# Designing an antibody Fv against HxsD

The target is the His-Xaa-Ser system protein HxsD from Verrucomicrobiota: MLSKFSIDYIVQPQHNVRVFTHYTDDPVEVEDFLMHLLVSRTRIVAIRHDSVALTGHQFDKLLKNAAERIASTLLRESLSLDAELVKLRFGFAA

The starting Fv, numbered sequentially along each chain: VH: QVQLVQSGAEVKKPGASVKVSCKAFGYTFILHDIHWVRQAPGQGLEWVGWISPLFGRTRYAQKFQGRVTMTRDTSISTAYMELSRLRSDDTAVYYCARNLSPDLPIIGSWGQGTMVTVSS VL: DIQMTQSPSSVSASVGDRVTIACQASQYISDKLNWYQQRPGKAPQLLIYAADELESGVPSRFSGSGSGTDFTLTINSLQPEDFATYYCQQDFGEPWTFGGGTKLEIK

Folding the sequences together gives this model.
């Protein structure tokens, strides 16, 4: 019944007060959706795993990973590098 | 304004493959997911899967896993769906559709549909 | 898979009538319920998302309600252009699934 992960967020500007929730059982999809939120400059309210809100380092780590995947993609395209070389040169997680 | 233009109708024999294209206009292609939905004649709607054009990541309904491949060419803002080992019950109109926005993964704008007929 | 059950399968109504269409999910789906209108020979068009959010350009006579498993679409003061088939669809869990449709016909 309940999904393993949920992400609460606020879509701007037309939905400033309404909280939307994205549900998934796939941890890879969690990062993918967070990347969409970051690119859209969408306000992230909470991320839950097994109905428990992530806090502190767990929350920050997921967002850092999403931001690094965006940055890695932009660097790869702008510098015409392969994905492995970008990760090594810029110290992104493998 | 958002527009999705699909390739023309196809007639195929059982066992063949079909590849439907969906060219996007009026928005930044890589920022919005593309869904594929089909409708058999006189019947309801069935979700096939989606592709995120930014990374080419795909999710397929289990029913189609192993027979469907979704791809995109970002240089021409075009998404593709290829369905292999066709059978008569794959006869349907195939639609591509875009999310409302990157943060609202809700099927919003639809292409005009592509009729795929599978008959011997 | 999450099954979506629509009722009625068809309804006959007159211009000016109020029509209500029901949609029931086989499990909890929060507010992740969308409504589509499909006119004959046309692609579906989004009417309502997230159970009760009206899509841009959709007339205010359309409204949605519900949460959890039971949802409704209401059309107040039916107009001639509203005769079409209506589908609910959940986007809570993959595969995303549609209801069987409700055909709205002129009486």
């Amino acid at each position: 019944m309940l999904s393993k992960f949920s992400i609460d967020y606020i879509v701007q500007p037309q939905h400033n007060v309404r909280v939307f929730t994205h549900y998934t059982d796939d941890p890879v999809e969690v990062e993918d959706f967070l990347m969409h939120l970051l690119v859209s400059r969408t306000r992230i309210v909470a991320i839950r795993h097994d109905s428990v809100a992530l806090t502190g380092h767990q929350f920050d780590k997921l967002l850092k990973n999403a931001a690094e995947r965006i940055a890695s993609t932009l660097l790869r395209e702008s510098l015409s590098l392969d994905a492995e070389l970008v990760k090594l040169r810029f110290g992104f997680a493998a | 304004q958002v527009q999705l233009v699909q390739s023309g109708a196809e007639v195929k024999k059982p066992g063949a493959s079909v590849k439907v294209s969906c060219k996007a206009f009026g928005y930044t292609f890589i920022l919005h997911d593309i869904h594929w939905v089909r409708q058999a004649p006189g019947q309801g709607l069935e979700w096939v899967g989606w592709i995120s054009p930014l990374f080419g990541r795909t999710r397929y309904a289990q029913k189609f896993q192993g027979r469907v491949t979704m791809t995109r060419d970002t240089s021409i803002s075009t998404a593709y769906m290829e369905l292999s080992r066709l059978r008569s019950d794959d006869t349907a109109v195939y639609y591509c559709a875009r999310n409302l926005s990157p943060d609202l993964p809700i099927i919003g704008s639809w292409g005009q549909g592509t009729m795929v007929t599978v008959s011997s | 898979d999450i099954q979506m059950t629509q009722s009625p399968s068809s309804v006959s109504a007159s211009v000016g009538d109020r029509v209500t269409i029901a949609c029931q999910a086989s499990q909890y789906i929060s507010d992740k319920l969308n409504w589509y209108q499909q006119r004959p020979g046309k692609a579906p068009q989004l009417l309502i998302y997230a159970a009760d959010e009206l899509e841009s350009g959709v007339p205010s006579r359309f409204s949605g309600s519900g949460s959890g498993t039971d949802f409704t679409l209401t059309i107040n003061s039916l107009q001639p252009e509203d005769f079409a088939t209506y589908y609910c669809q959940q986007d809570f869990g993959e595969p995303w699934t549609f209801g069987g449709g409700t055909k709205l016909e002129i009486k």

All structures and binding outcomes here are computed predictions, not laboratory measurements.

## Heavy L31Y and D103E

Problem: Heavy L31 touches target V39, while heavy D103 contacts target Y9, V11, S40 and T42. What do these mutations mean for binding?

Solution: Predicted binding is essentially unaltered, so the start remains the working design. Tyrosine still meets V39, and glutamate keeps the backbone hydrogen bond to Y9 while shifting its packing there.

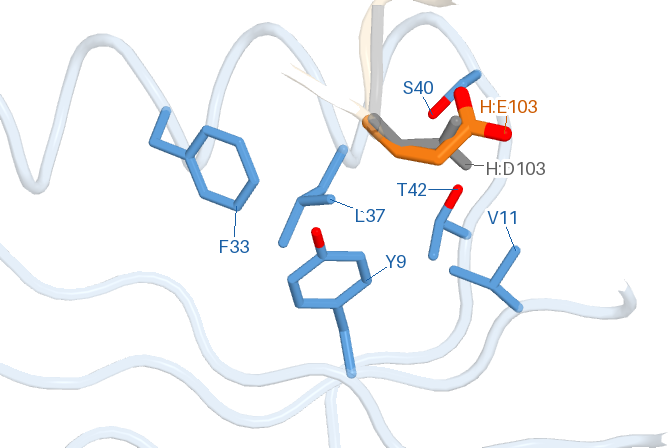
Heavy D103E, old side chain gray and new orange, with target Y9, V11 and T42 in blue. The close-ups each come from a single predicted structure, whose polar contacts are dashed; only those that persist from model to model count as bonds in the text.

## Heavy S52N and D103T, light K32D and F92I

Problem: Heavy S52 grazes target H36, heavy D103 bonds to target Y9, and light K32 and F92 lie against target Y23. Does this variant weaken the hold?

Solution: Yes, the predicted hold falls sharply. No reliable complex emerges to show why.

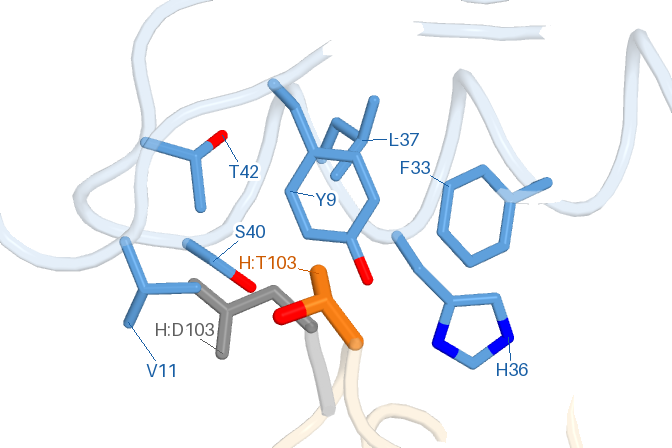
Heavy D103T beside target Y9, S40 and T42.

## Heavy H32Y and F55S

Problem: Heavy H32 has no lasting partner, and heavy F55 rests on target M35. Any benefit from these mutations?

Solution: No predicted benefit or harm. Serine still reaches M35, and new hydrogen bonds from heavy D33 and S52 to target H36 may offset losing the ring.

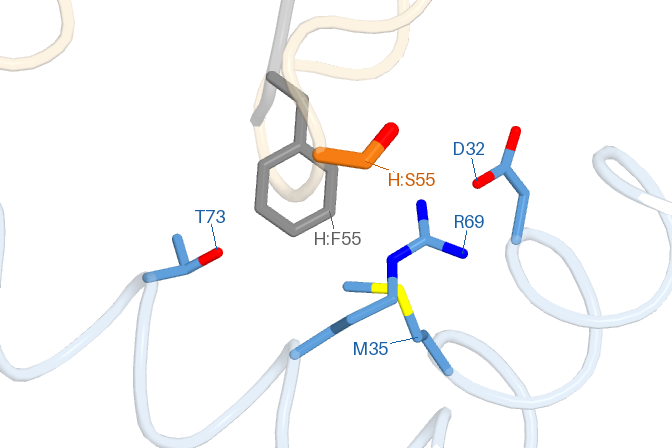
Heavy F55S beside target D32 and M35.

## Heavy S52R and R59L, light S30L and F92H

Problem: Heavy S52 brushes target H36, heavy R59 pairs with target D26, and both light residues contact target Y23. How does binding respond?

Solution: Predicted binding is reduced. The new arginine forms a salt bridge with target E29, perhaps too little to repay losing the D26 bridge and light S30's hydrogen bond to Y23.

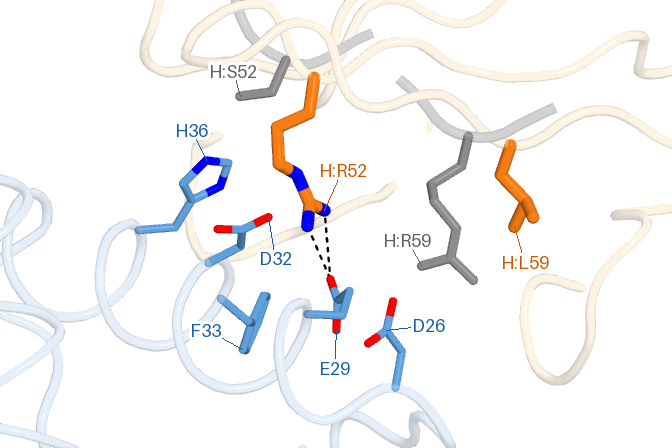
Heavy S52R and R59L beside target D26, E29 and H36.

## Heavy L104I, light F92N

Problem: Heavy L104 sits against target V11 and F20, and light F92 against target Y23. Do these mutations loosen the grip?

Solution: Yes, the modelled grip is far weaker, with no dependable pose. Disturbed hydrophobic packing is a possible cause.

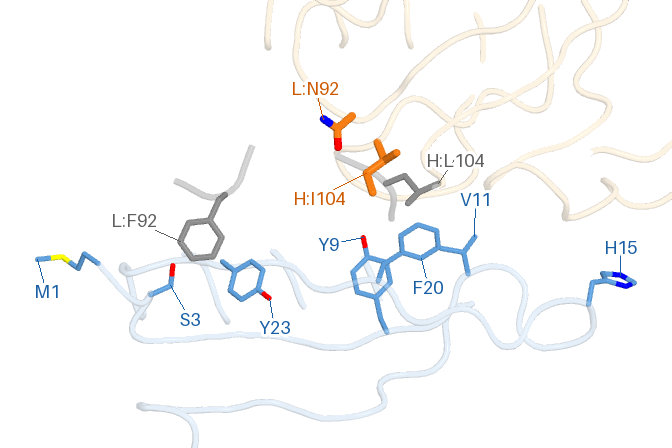
Heavy L104I and light F92N beside target V11, F20 and Y23.

## Heavy R57L, D103G and L104I, light E53D

Problem: Heavy R57 pairs with target D32, heavy D103 and L104 share target V11, and light E53 contacts target H15 and R18. Any gain here?

Solution: None, it is a predicted liability. Isoleucine keeps its partners, so the cost may lie in losing the D32 salt bridge, the H15 contacts or heavy D103's side chain.

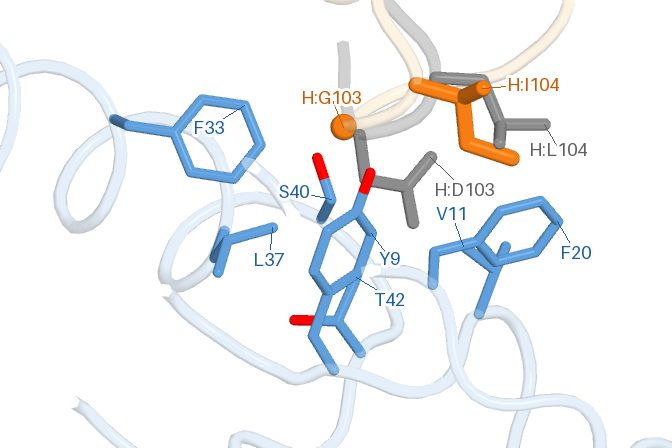
Heavy D103G and L104I beside target Y9, V11 and F20.

## Heavy L31Y and F55W, light Q27F and E53D

Problem: Heavy L31 and F55 meet target V39 and M35, light Q27 skims target M1, and light E53 pairs with target R18. What happens to binding?

Solution: Predicted binding is greatly reduced. The binder's placement is uncertain, leaving the cause unexplained.

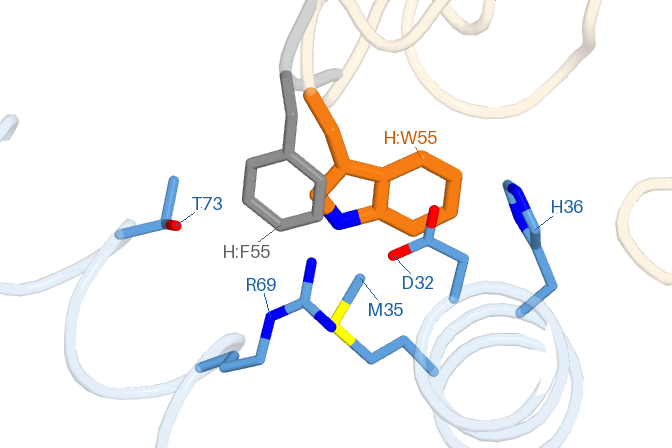
Heavy F55W, overlaid on the earlier pose, near target M35 and R69.

## Heavy D33N and D103S

Problem: Heavy D33 just reaches target H36, and heavy D103 bonds to target Y9 and T42. Does the hold suffer?

Solution: No, the predicted hold is about the same. Asparagine stays marginal, and serine keeps the backbone bond to Y9, which appears to need no particular side chain.

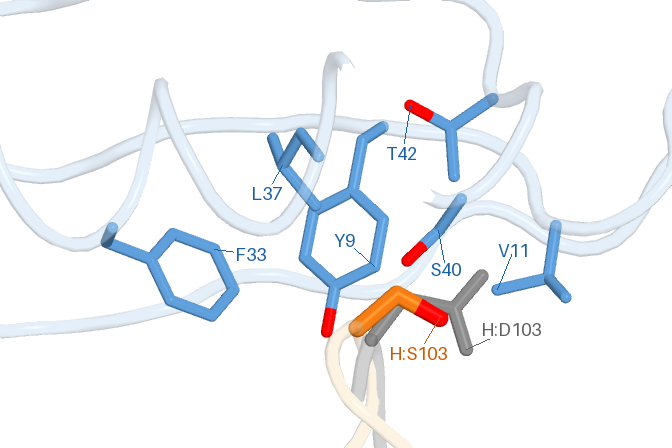
Heavy D103S beside target Y9 and T42.

## Heavy S52N, R59D and L104Y, light F92L

Problem: Heavy S52 grazes target H36, heavy R59 and L104 engage target D26 and F20, and light F92 meets target Y23. Any benefit?

Solution: None, it is a severe predicted liability without a settled pose. Aspartate might repel D26, and tyrosine might crowd F20.

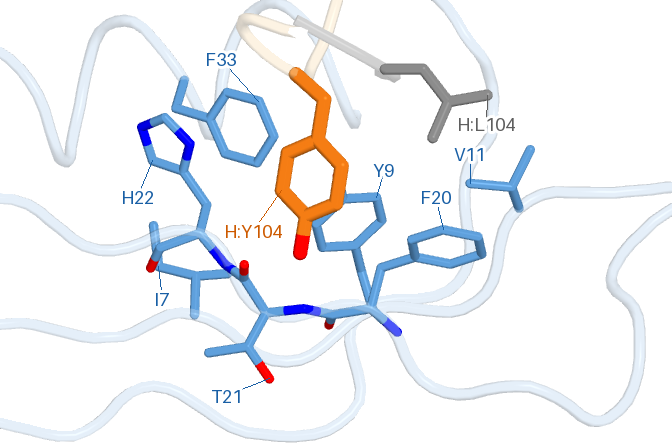
Heavy L104Y, overlaid on the earlier pose, near target V11 and F20.

## Heavy P105Y, light K32F, A50W and F92V

Problem: Heavy P105 touches target F33, while the light residues line target R18, F20, T21 and Y23. What is the consequence for binding?

Solution: Computed binding drops steeply, and no convincing complex forms. The added aromatic bulk may not fit against the target's strand.

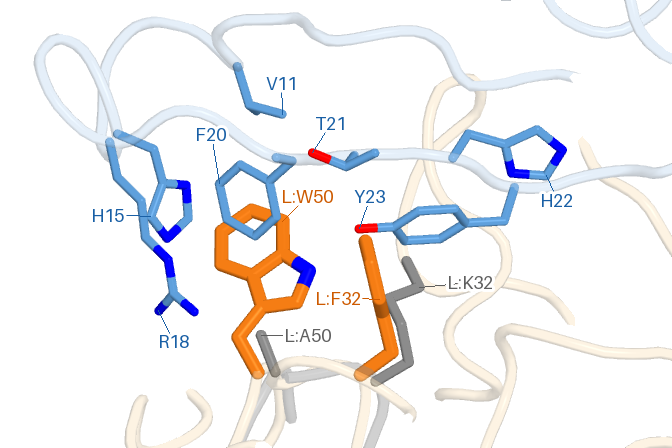
Light A50W and K32F, overlaid on the earlier pose, near target F20 and Y23.

## Heavy D33N, F55S, R57F and D103Y

Problem: In order, these heavy residues sit by target H36, M35, D32 and Y9. Does mutating them reduce the hold?

Solution: Yes, the predicted hold is reduced. Phenylalanine covers target D26, V28 and E29, and serine bonds to D32. Losing the D32 salt bridge and hydrogen bonds to target H15 may outweigh this.

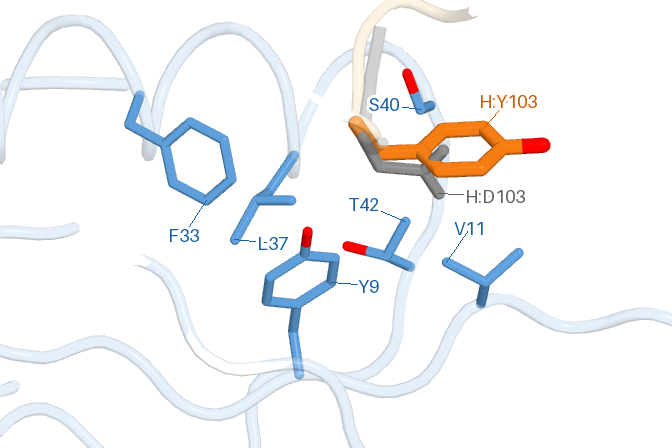
Heavy D103Y beside target V11, S40 and T42.

## Heavy L104V and P105A

Problem: Heavy L104 leans on target V11 and F20, and heavy P105 on target F33. Any advantage in smaller residues?

Solution: None, predicted binding worsens. Valine moves to target F33 and H36, and heavy D103 loses its bond to target Y9, suggesting that CDR-H3 slips out of place.

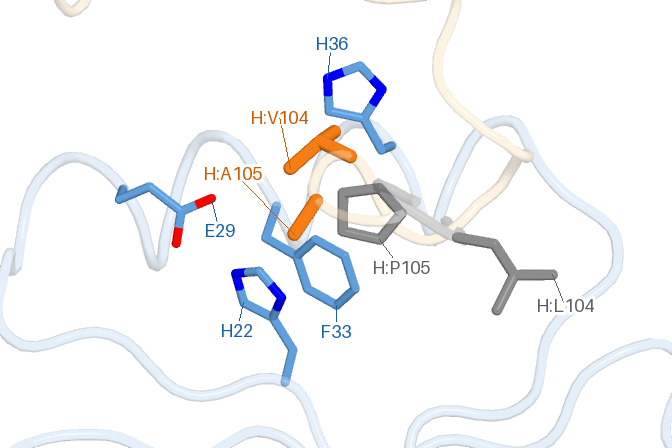
Heavy L104V and P105A near target F33 and H36, with the old binder overlaid on the new pose.

## Heavy D33A, P102N and P105Y, light S30R

Problem: Heavy D33 and P102 adjoin target H36, heavy P105 meets target F33, and light S30 bonds to target Y23. How does binding fare?

Solution: Predicted binding is much reduced, with no trustworthy pose. Removing both prolines may leave CDR-H3 too flexible.

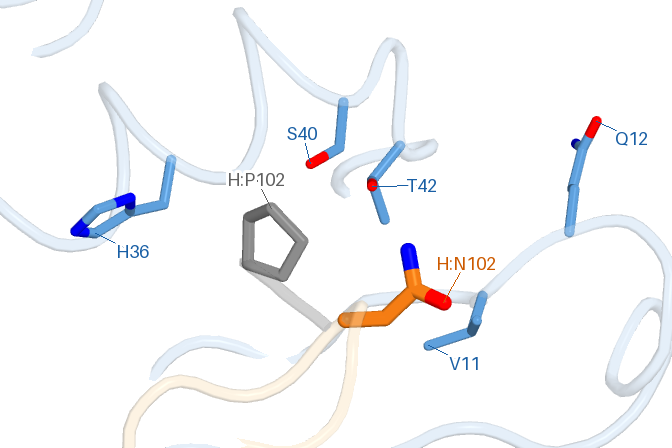
Heavy P102N, overlaid on the earlier pose, near target H36 and S40.

## Heavy S52N and R59N, light Y49R and F92Y

Problem: Heavy S52 skims target H36, heavy R59 pairs with target D26, and light Y49 and F92 contact target H15, F20 and Y23. Does this variant loosen the hold?

Solution: Yes, the modelled hold is far weaker and the pose unresolved. Lost charge pairing and aromatic packing could contribute.

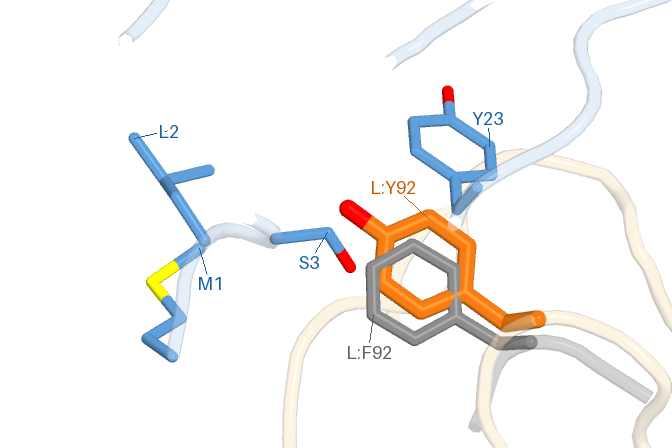
Light F92Y, overlaid on the earlier pose, near target M1 and Y23.

## Heavy F55S, R57Y and D103E, light E94T

Problem: Heavy F55 touches target M35, and heavy R57 pairs with target D32 near the like-charged target R69. Heavy D103 bonds to target Y9, while light E94 lacks a steady partner. Any benefit over the starting design?

Solution: Yes, a predicted benefit, and this becomes the working design. Tyrosine lies across target D26, V28, E29 and D32, hydrogen bonding to D26 and E29. Serine bonds to D32 and makes a backbone hydrogen bond with R69.

The hydroxyl groups plausibly suit this acidic patch, and the leucine and phenylalanine tried at heavy 57 have none. No variant isolates any of these mutations, however.

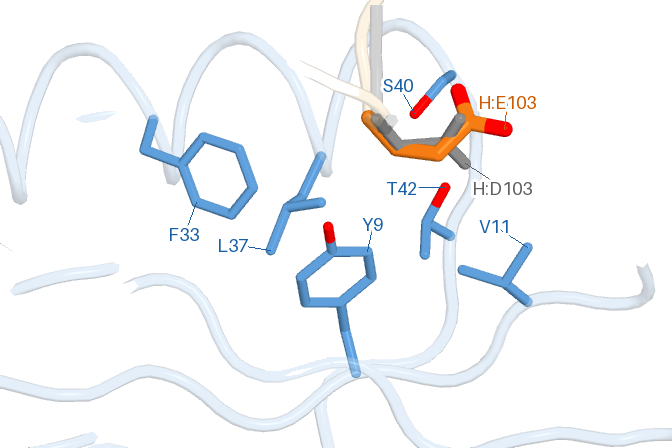
Heavy D103E beside target Y9 and T42.

## Heavy S55M, Y57A, P102K and E103Q

Problem: Heavy S55 and Y57 engage the acidic patch, heavy P102 touches target H36 and S40, and heavy E103 meets target Y9 and T42. What follows for binding?

Solution: Predicted binding falls far below the working design's. Glutamine keeps the Y9 bond, but the other new residues make only glancing contact, which likely explains the drop.

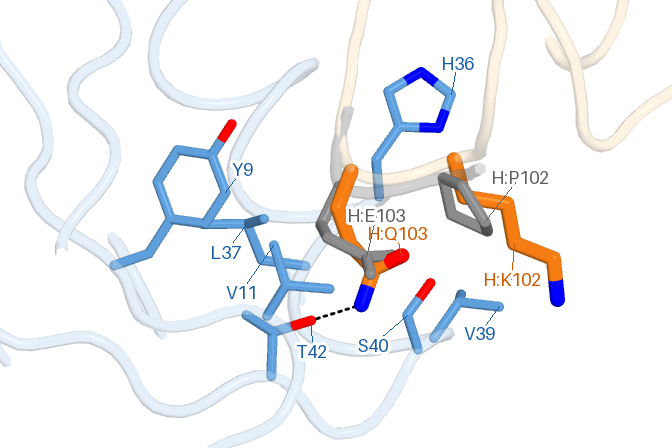
Heavy E103Q and P102K beside target Y9, H36 and S40.

## Heavy I30L and L31F

Problem: Heavy I30 scarcely reaches target E77, and heavy L31 rests on target V39. Do these mutations weaken the hold?

Solution: No, the predicted hold becomes firmer, and both join the working design. Leucine reaches target T73 while phenylalanine retains V39, so together they may fill the space against these helices better.

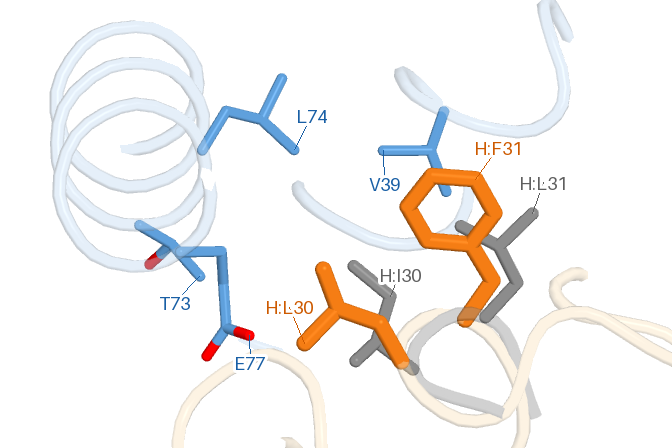
Heavy I30L and L31F beside target V39, T73 and E77.

## Heavy E103F, light D31W

Problem: Heavy E103 contacts target Y9 and T42, and light D31 forms a salt bridge with target R18. Any gain from aromatics here?

Solution: None, the pair is a predicted liability. Phenylalanine adds packing and tryptophan finds target F20, but the salt bridge disappears and light Y49 loses F20, probably a poor exchange.

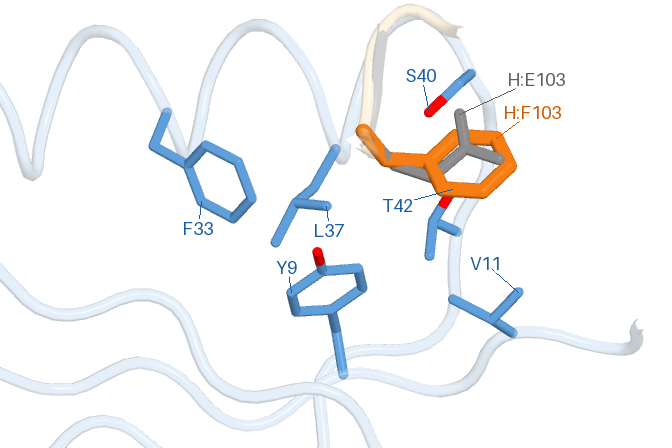
Heavy E103F beside target Y9, V11 and S40.

## What the predictions favor

The best design carries heavy I30L, L31F, F55S, R57Y and D103E with light E94T, and is predicted to bind far better than the start: VH: QVQLVQSGAEVKKPGASVKVSCKAFGYTFLFHDIHWVRQAPGQGLEWVGWISPLSGYTRYAQKFQGRVTMTRDTSISTAYMELSRLRSDDTAVYYCARNLSPELPIIGSWGQGTMVTVSS VL: DIQMTQSPSSVSASVGDRVTIACQASQYISDKLNWYQQRPGKAPQLLIYAADELESGVPSRFSGSGSGTDFTLTINSLQPEDFATYYCQQDFGTPWTFGGGTKLEIK

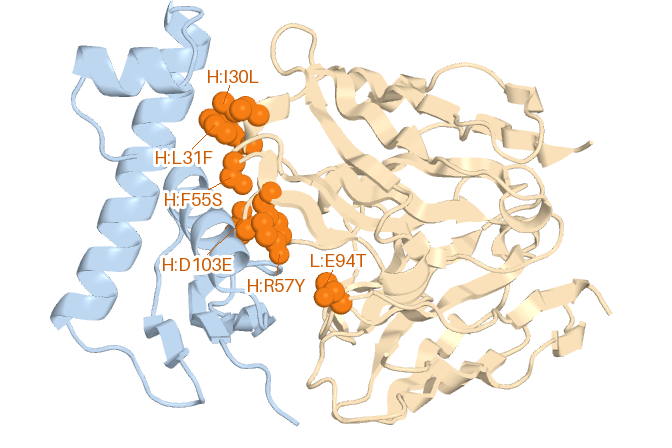
The final complex, with the target pale blue, the binder pale orange and mutated side chains as orange spheres.

Along the target's helices, the predictions favor hydroxyl-bearing heavy S55 and Y57 at the acidic patch around target D32, and hydrophobic heavy L30 and F31 against target T73 and V39. In CDR-H3, they favor keeping heavy P102 and P105, with heavy L104 on target F20. Heavy 103 appears more tolerant, since its backbone bond to target Y9 survives many side chains.

On the light chain, the favored arrangement has acidic D31, D52 and E53 around target R18, light Y49 and small A50 on target F20, and light K32 and F92 on target Y23.

The predictions discourage replacing the CDR-H3 prolines, heavy L104 or light F92, and trading salt bridges for hydrophobic bulk alone. These warnings come from combined mutations, so the blame for any single one remains uncertain.